# Substitutions in a nanobody against an Hpt domain-containing protein

The target was an Hpt domain-containing protein: MGEVLNREELMARVDNDLELLGELIELYREDAPELLEQVRKAIEEHHGPNLKHYAHTLKGAVGNFCAQRAYELAYKLEKAGAENDFSTAAQDYQALVEELQRVEQALDGLASECAAGSSV

The starting nanobody, numbered sequentially rather than by an antibody scheme, was: QVQLVESGGGLVQPGGSLRLSCAASGFIFGIIDMGWYRQAPGKQRELVARFLSFPSPEYADSVKGRFTISGDNAKNTVYLQMNSLKPEDTAVYYCNAEVILGLRTGETEDYWGQGTQVTVSS

A model of the two together, with the target as the first chain:
Amino acid sequence: MGEVLNREELMARVDNDLELLGELIELYREDAPELLEQVRKAIEEHHGPNLKHYAHTLKGAVGNFCAQRAYELAYKLEKAGAENDFSTAAQDYQALVEELQRVEQALDGLASECAAGSSV
Amino acid sequence: QVQLVESGGGLVQPGGSLRLSCAASGFIFGIIDMGWYRQAPGKQRELVARFLSFPSPEYADSVKGRFTISGDNAKNTVYLQMNSLKPEDTAVYYCNAEVILGLRTGETEDYWGQGTQVTVSS
Repeated sequence: MGEVLNREELMARVDNDLELLGELIELYREDAPELLEQVRKAIEEHHGPNLKHYAHTLKGAVGNFCAQRAYELAYKLEKAGAENDFSTAAQDYQALVEELQRVEQALDGLASECAAGSSV
Repeated sequence: QVQLVESGGGLVQPGGSLRLSCAASGFIFGIIDMGWYRQAPGKQRELVARFLSFPSPEYADSVKGRFTISGDNAKNTVYLQMNSLKPEDTAVYYCNAEVILGLRTGETEDYWGQGTQVTVSS
């Protein structure tokens, strides 16, 4: 399958604890939409410090799920905020939203495995 | 709560090598990045290397080409290989982890190890 997230690395991060992984996925689902909205608002307002701040945390969150492309896109937005350079921010944000939808689908699959107690 | 334990410091002659280790324990999932900082007597703490920076690890200019940061995710451990050591590398080396406190708010916090002494004799 594609490299939306690195499953082997993620399982190592949670020490193969499927119950913990399931809890972390639910926490992410509950909180990530607000964080993503803060990124969108910072871009709309051309607020460099906020864009840097919220993109930095989003970068870390998706990095913890080992989602490399989402990580790269969030990093690009973080850099845009730090440099106060919004020239490609709307386009980069849209690409990030699309990649996060793919991440969400991958997490849905993992959550089903955690609930069912499926082996990897 | 993340706990960071450094090891590997010591006394070494100029040109020598040391390998520092930092083991993270407790809840490690929220770690955004890990790195090494150092503080020489009478100076401010300064960045040495950051591991999870993308697209590649970040290094202070003063250590590029001599120091290498690496990690072992299975053991929640980061390493700093220090080669071609110079007296000016003498410092207490601190492991740092940046951790998400609130995903919704974007808040983060830095966690620090106790530090390990590196002394390069002149």

All the structures and outcomes here came from computation, and none from experiment.

## I32V/P55G

Relative to the starting sequence, I32V/P55G was predicted to bind far worse. The binder's Ile32, in CDR1, had rested against target His56 and Gly60, while its Pro55, in CDR2, only grazed target Tyr75. This candidate could not be placed reliably, so neither substitution could be singled out.

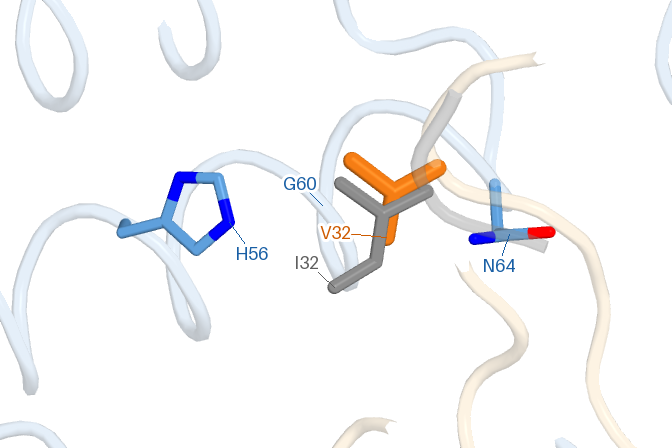
I32V overlaid on the earlier pose, with the old side chain gray, the new one orange, and target His56, Gly60 and Asn64 blue. Only one of the repeated predictions is pictured each time, with dashes for its possible hydrogen bonds; a bond that most other predictions lack is treated as absent in the text.

## F27W/I100K

Against the target, the F27W/I100K candidate performed far worse in the model than the parent sequence. The binder's Phe27 (CDR1) had touched target Leu24, and its Ile100 (CDR3) target Thr57 and Ala61. No dependable pose emerged. Burying a lysine's charge may have been costly, though the bulkier tryptophan was also a suspect.

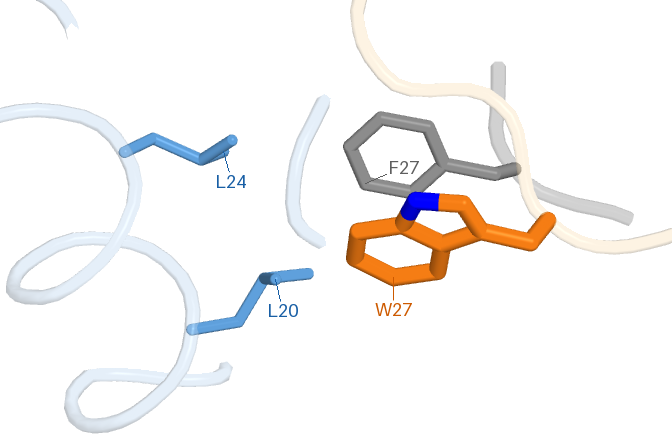
F27W overlaid on the earlier pose, near target Leu20 and Leu24.

## T108F

According to the prediction, T108F made the binder better at holding the target. In CDR3, threonine had scarcely reached target Thr57, whereas phenylalanine lay against target His53 and His56. An aromatic ring plausibly suited those histidines, outweighing the packing that binder Glu98 lost with His56. This candidate became the parent sequence.

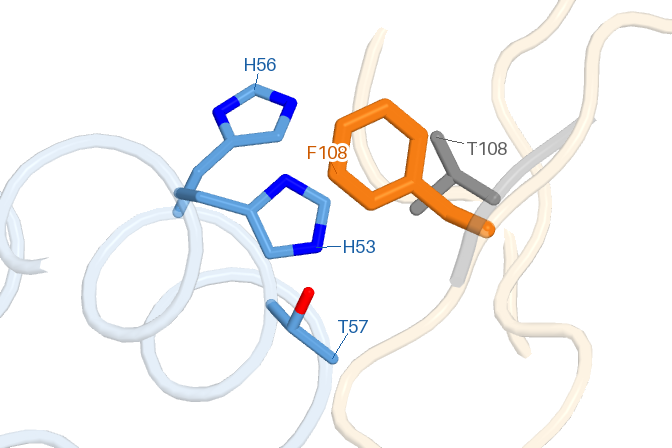
T108F beside target His53, His56 and Thr57.

## F54Y/E98D

If tested, F54Y/E98D was expected to come out ahead of the parent sequence. In CDR2, Phe54 had packed against target Tyr75 with a backbone hydrogen bond; tyrosine lost that bond but spread across Tyr71, Glu72 and Tyr75. In CDR3, the shorter Asp98 kept the hydrogen bond to target His56.

Elsewhere, binder Asp33 gained a salt bridge to target Lys59, binder Pro55 met target Tyr75, and framework Asn73 hydrogen-bonded to target Glu9. Either substitution could have been responsible, and both were carried forward.

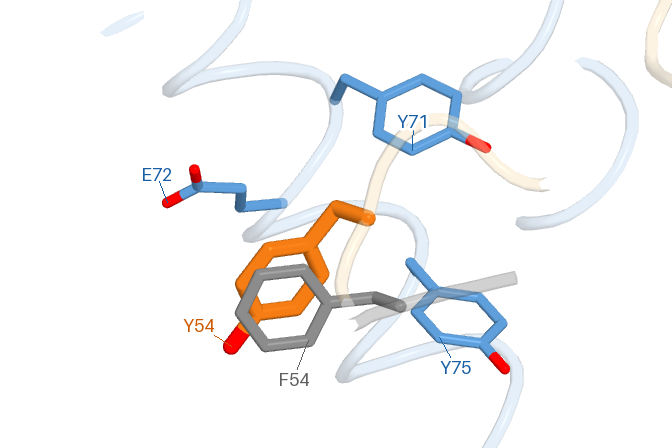
F54Y near target Tyr71, Glu72 and Tyr75, with the old binder overlaid on the new pose.

## I100H/F108S

Compared with the parent sequence, I100H/F108S was predicted to bind far more weakly. Binder Ile100 had covered target Thr57, Gly60 and Ala61, and binder Phe108 the target's His53 and His56. No trustworthy pose remained, perhaps because two hydrophobic CDR3 contacts had turned polar at once.

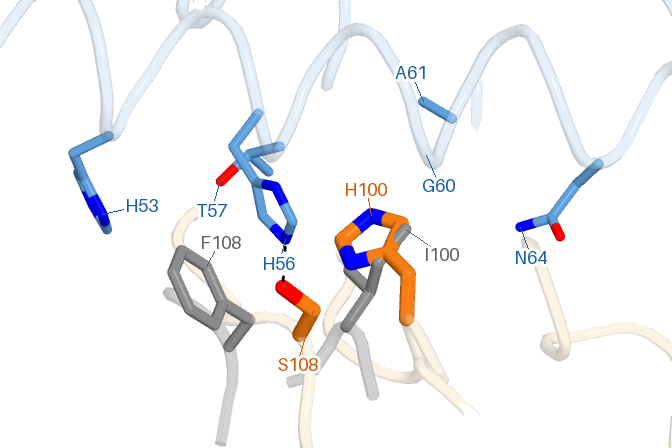
I100H/F108S with target His53, His56, Thr57, Gly60, Ala61 and Asn64.

## F108I

The F108I candidate performed far worse against the modelled target than the parent sequence. Isoleucine left target His53 and His56 for Gly60, and the pose shifted. The binder's Phe29 traded target Leu27, Ala61 and Phe65 for Leu20. A new salt bridge from binder Asp98 to target Lys59, and packing of binder Ile100 on target Asn64, apparently did not compensate.

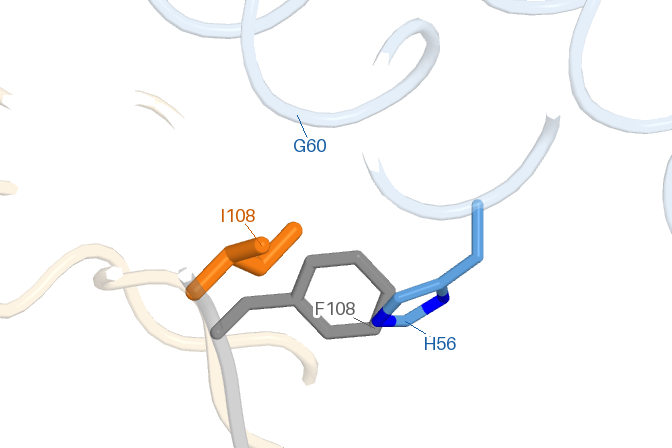
F108I near target His56 and Gly60, with the old binder overlaid on the new pose.

## F29Y/L103M

By the prediction, F29Y/L103M left the binder worse at holding the target. Phe29, in CDR1, had nestled among target Leu24, Leu27, Tyr28, Ala61 and Phe65. Tyrosine kept only Leu27, adding a hydrogen bond to target Asp31 and a backbone one to Asn64. Its hydroxyl may have suited that hydrophobic patch poorly.

In CDR3, Met103 added target Tyr28, Ala32 and Ala61 to leucine's contact with Asp31, and binder Ser53 met target Tyr71. Despite those gains, the pair was dropped.

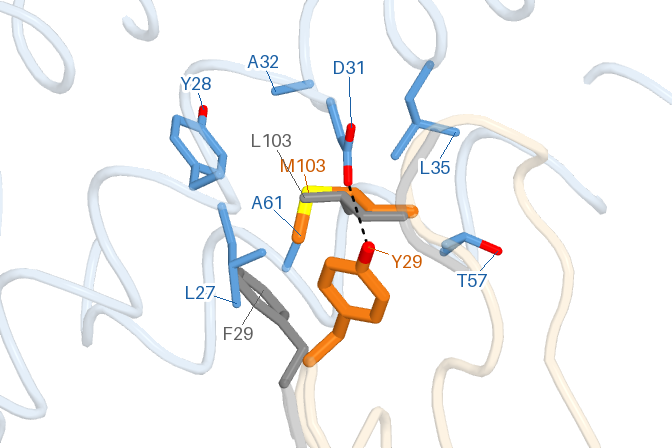
F29Y/L103M among target residues including Leu27, Tyr28, Asp31, Ala32 and Ala61.

## S53P/F108I

In a test, S53P/F108I was expected to finish about level with the parent sequence. Pro53, in CDR2, leaned on target Tyr71, which serine had only brushed. The binder's Ile108 kept target His53 and swapped His56 for Thr57, while its Phe29 exchanged target Leu27 and Ala61 for Val14 and Asn64. Since F108I alone had fared so badly, proline seemed to offset its cost. The parent sequence stayed.

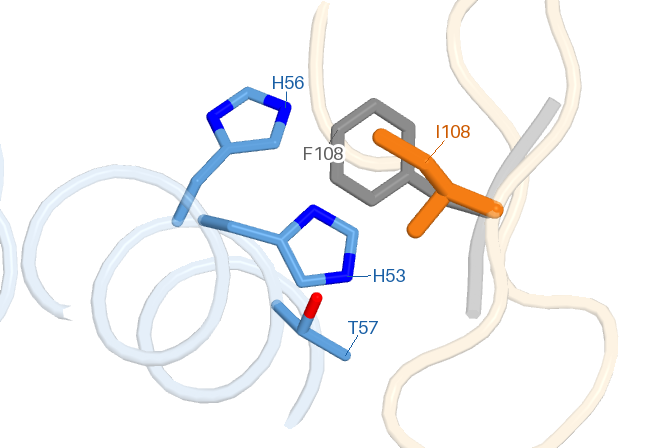
F108I beside target His53, His56 and Thr57.

## D33Y

Relative to the parent sequence, D33Y was computed to bind far worse. This CDR1 substitution replaced the salt bridge to target Lys59 with packing on His56. Binder Tyr54 gained a backbone hydrogen bond to target Tyr71, but binder Ile31 lost its own to target Asn64. A neutral ring was apparently a poor replacement for the charge pair.

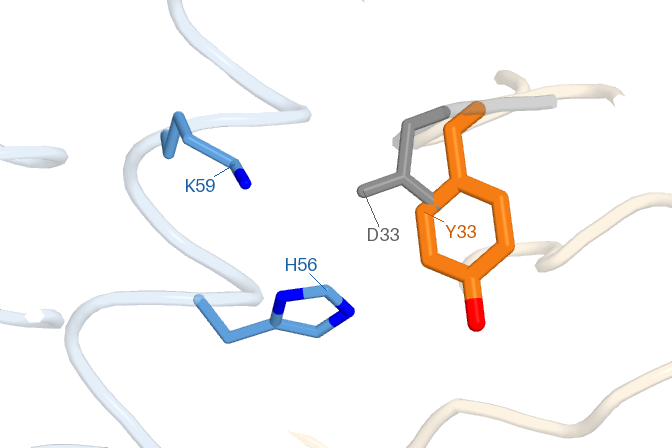
D33Y beside target His56 and Lys59.

## I32V

Against the target, the I32V candidate did far worse in the calculation than the parent sequence. Removing just one carbon from the side chain that met target His56 and Gly60 left no reliable pose. Glycine has no side chain to offer, so the binder may have needed isoleucine's full reach. This suggested that valine alone could have explained the I32V/P55G result.

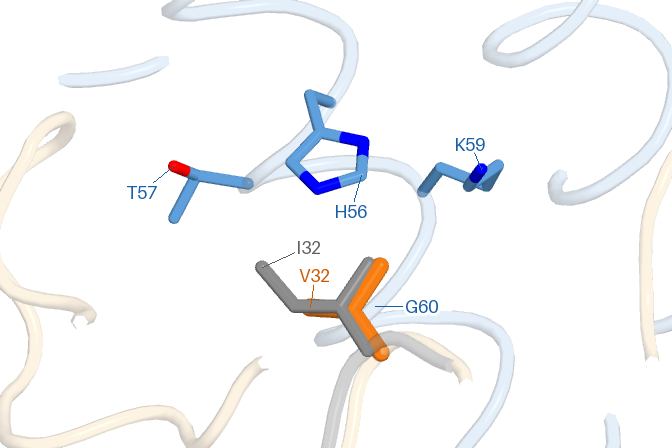
I32V overlaid on the earlier pose, near target His56, Thr57, Lys59 and Gly60.

## D33E/P55G

According to the prediction, D33E/P55G improved the binder's hold on the target. The longer Glu33 kept the salt bridge to target Lys59 and added packing on His56, despite approaching the like charge of target Glu78. Gly55 gave up proline's contact with target Tyr75.

The binder's Phe29 moved from target Leu27 and Ala61 to Val14 and Asn64, with a backbone hydrogen bond to the latter, and its Ile100 lost target Gly60. Glutamate's reach or glycine's flexibility might have helped. Both substitutions joined the parent sequence.

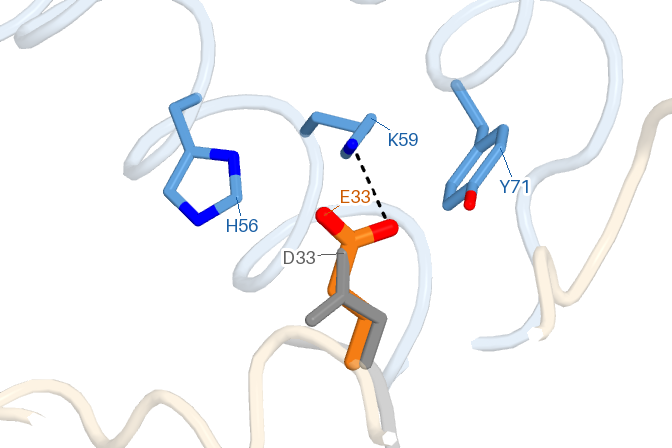
D33E beside target His56, Lys59 and Tyr71.

## E58V/I100A

If tested, E58V/I100A was expected to fall far behind the parent sequence. Val58, in CDR2, could not make glutamate's hydrogen bond to target Tyr75, and binder Ala100 lost isoleucine's packing on target Thr57 and Ala61. Binder Ile31 also lost its backbone bond to target Asn64. Each substitution removed a contact, so the blame could not be apportioned.

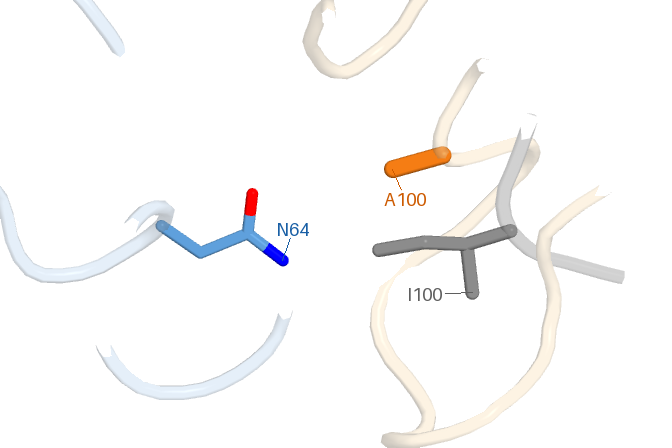
I100A near target Asn64, with the old binder overlaid on the new pose.

## I32S

Next to the parent sequence, I32S was predicted to bind far worse. Isoleucine had covered target His56 and Gly60, but with serine the model found no convincing arrangement. A small polar group presumably could not fill the same space.

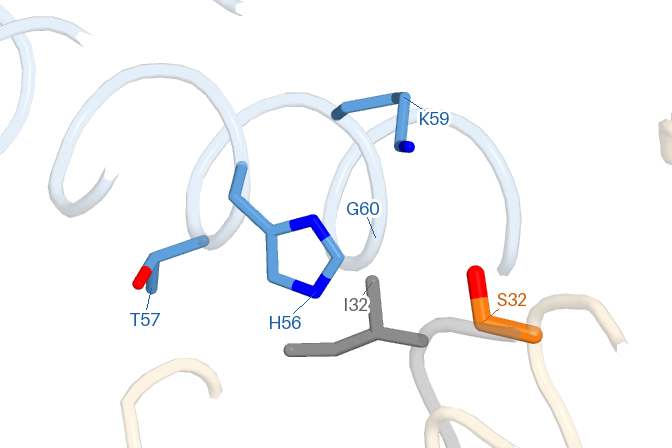
I32S beside target His56, Thr57, Lys59 and Gly60.

## I32E/E58M

The I32E/E58M candidate performed far below the parent sequence in the model. It put a charge where isoleucine had met target His56 and Gly60, and removed the carboxylate that had bonded to target Tyr75. Either could have hurt, and the pose was too uncertain to say more.

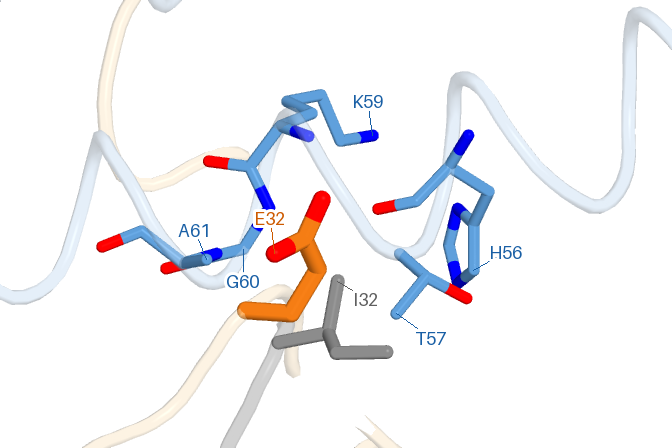
I32E overlaid on the earlier pose, near target His56, Thr57, Lys59, Gly60 and Ala61.

## I32Q/R104Y

As predicted by the model, I32Q/R104Y made the binder far worse at holding the target. Binder Gln32 kept target Gly60 but lost His56. In CDR3, Arg104 had lain along target Asp31 and Glu34, whereas tyrosine met Leu27 and Asp31. The binder's Phe29 and Ile31 both lost backbone bonds to target Asn64, and Phe29 left target Phe65, suggesting that CDR1 had loosened.

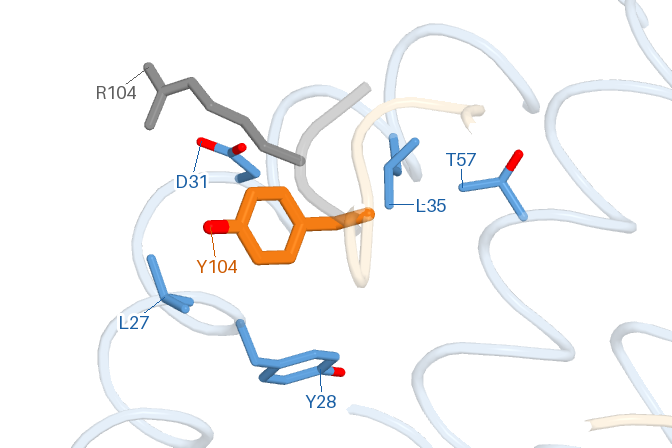
R104Y near target Leu27, Tyr28, Asp31, Leu35 and Thr57, with the old binder overlaid on the new pose.

## I28Q/G106H

Put to a test, I28Q/G106H was expected to trail the parent sequence by a wide margin. In CDR1, Gln28 lost only a glancing contact with target Arg13. In CDR3, His106 lost glycine's backbone hydrogen bonds to target His53 and Thr57, hinting that a side chain did not fit, though G106H was never tried alone.

Binder Arg104 gained a salt bridge to target Glu30, but binder Phe29 lost target Val14, Leu24 and its backbone bond to Asn64.

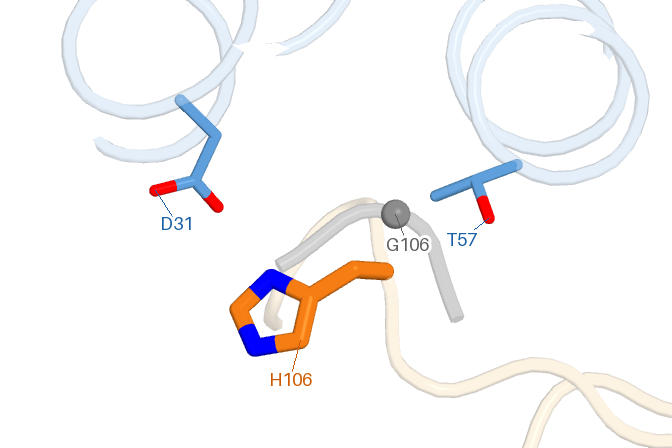
G106H near target Asp31 and Thr57, with the old binder overlaid on the new pose.

## L52G/R104N

Relative to the parent sequence, L52G/R104N was predicted to bind about the same. Gly52, in CDR2, lost leucine's packing on target Tyr75, and binder Asn104 kept target Asp31 but not Glu34. The binder's Glu58 and Asn73 lost hydrogen bonds to target Tyr75 and Arg13, respectively, while its Leu103 gained target Ala32 and Ala61. The contacts did not readily explain so little change, and the parent sequence was retained.

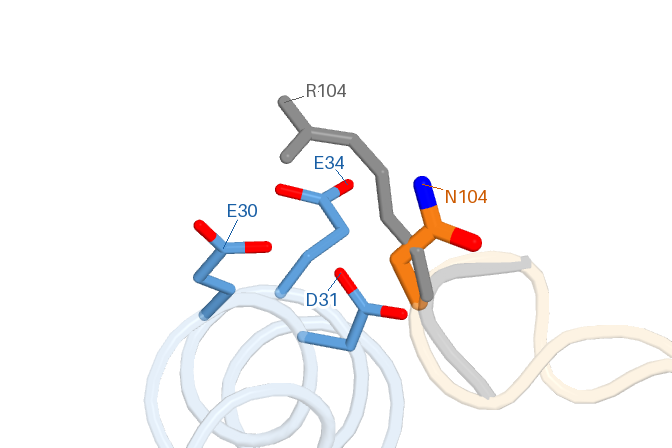
R104N beside target Glu30, Asp31 and Glu34.

## D33E/F54Y/P55G/E98D/T108F

The best design overall carried these five substitutions. Its interface was modelled with confidence, and it was predicted to bind far better than the starting nanobody.

Its sequence was: QVQLVESGGGLVQPGGSLRLSCAASGFIFGIIEMGWYRQAPGKQRELVARFLSYGSPEYADSVKGRFTISGDNAKNTVYLQMNSLKPEDTAVYYCNADVILGLRTGEFEDYWGQGTQVTVSS

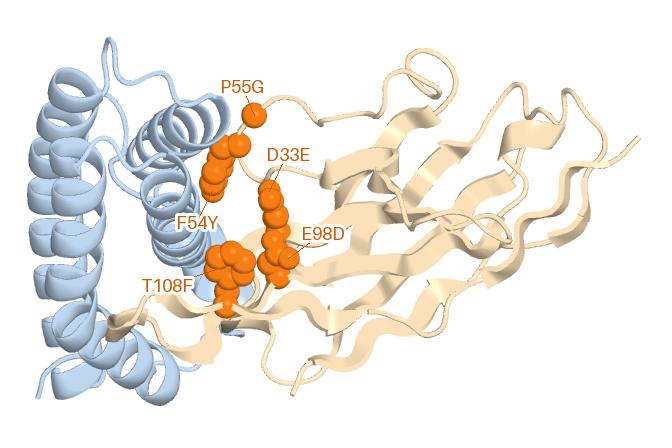
The whole final complex, with the target pale blue, the binder pale orange, and side chains that differ from the start as orange spheres.

So what did this target want from a binder? In CDR1, the predictions most clearly favored isoleucine at position 32, against target His56 and Gly60. They also favored an acidic residue at binder position 33, facing target Lys59, and, less certainly, phenylalanine at 29, on the hydrophobic patch around target Leu24 and Phe65.

In CDR3, they favored phenylalanine at 108 against target His53 and His56, with isoleucine tolerated only alongside S53P. Paired substitutions pointed to the binder's hydrophobic Ile100 over target Thr57 and Ala61, its Gly106 for a close backbone approach, and its Asp98 for a hydrogen bond to target His56. In CDR2, Tyr54 near target Tyr71 and the flexible Gly55 each arrived in a favorable pair, while binder positions 52 and 104 tolerated a joint change.

The predictions argued against shrinking binder position 32 or making it polar, and against trading the acid at 33 for a ring. More tentatively, they disfavored small, polar or charged residues at 100, bulk at 106, and changes that cost CDR1 its backbone hydrogen bonds to target Asn64.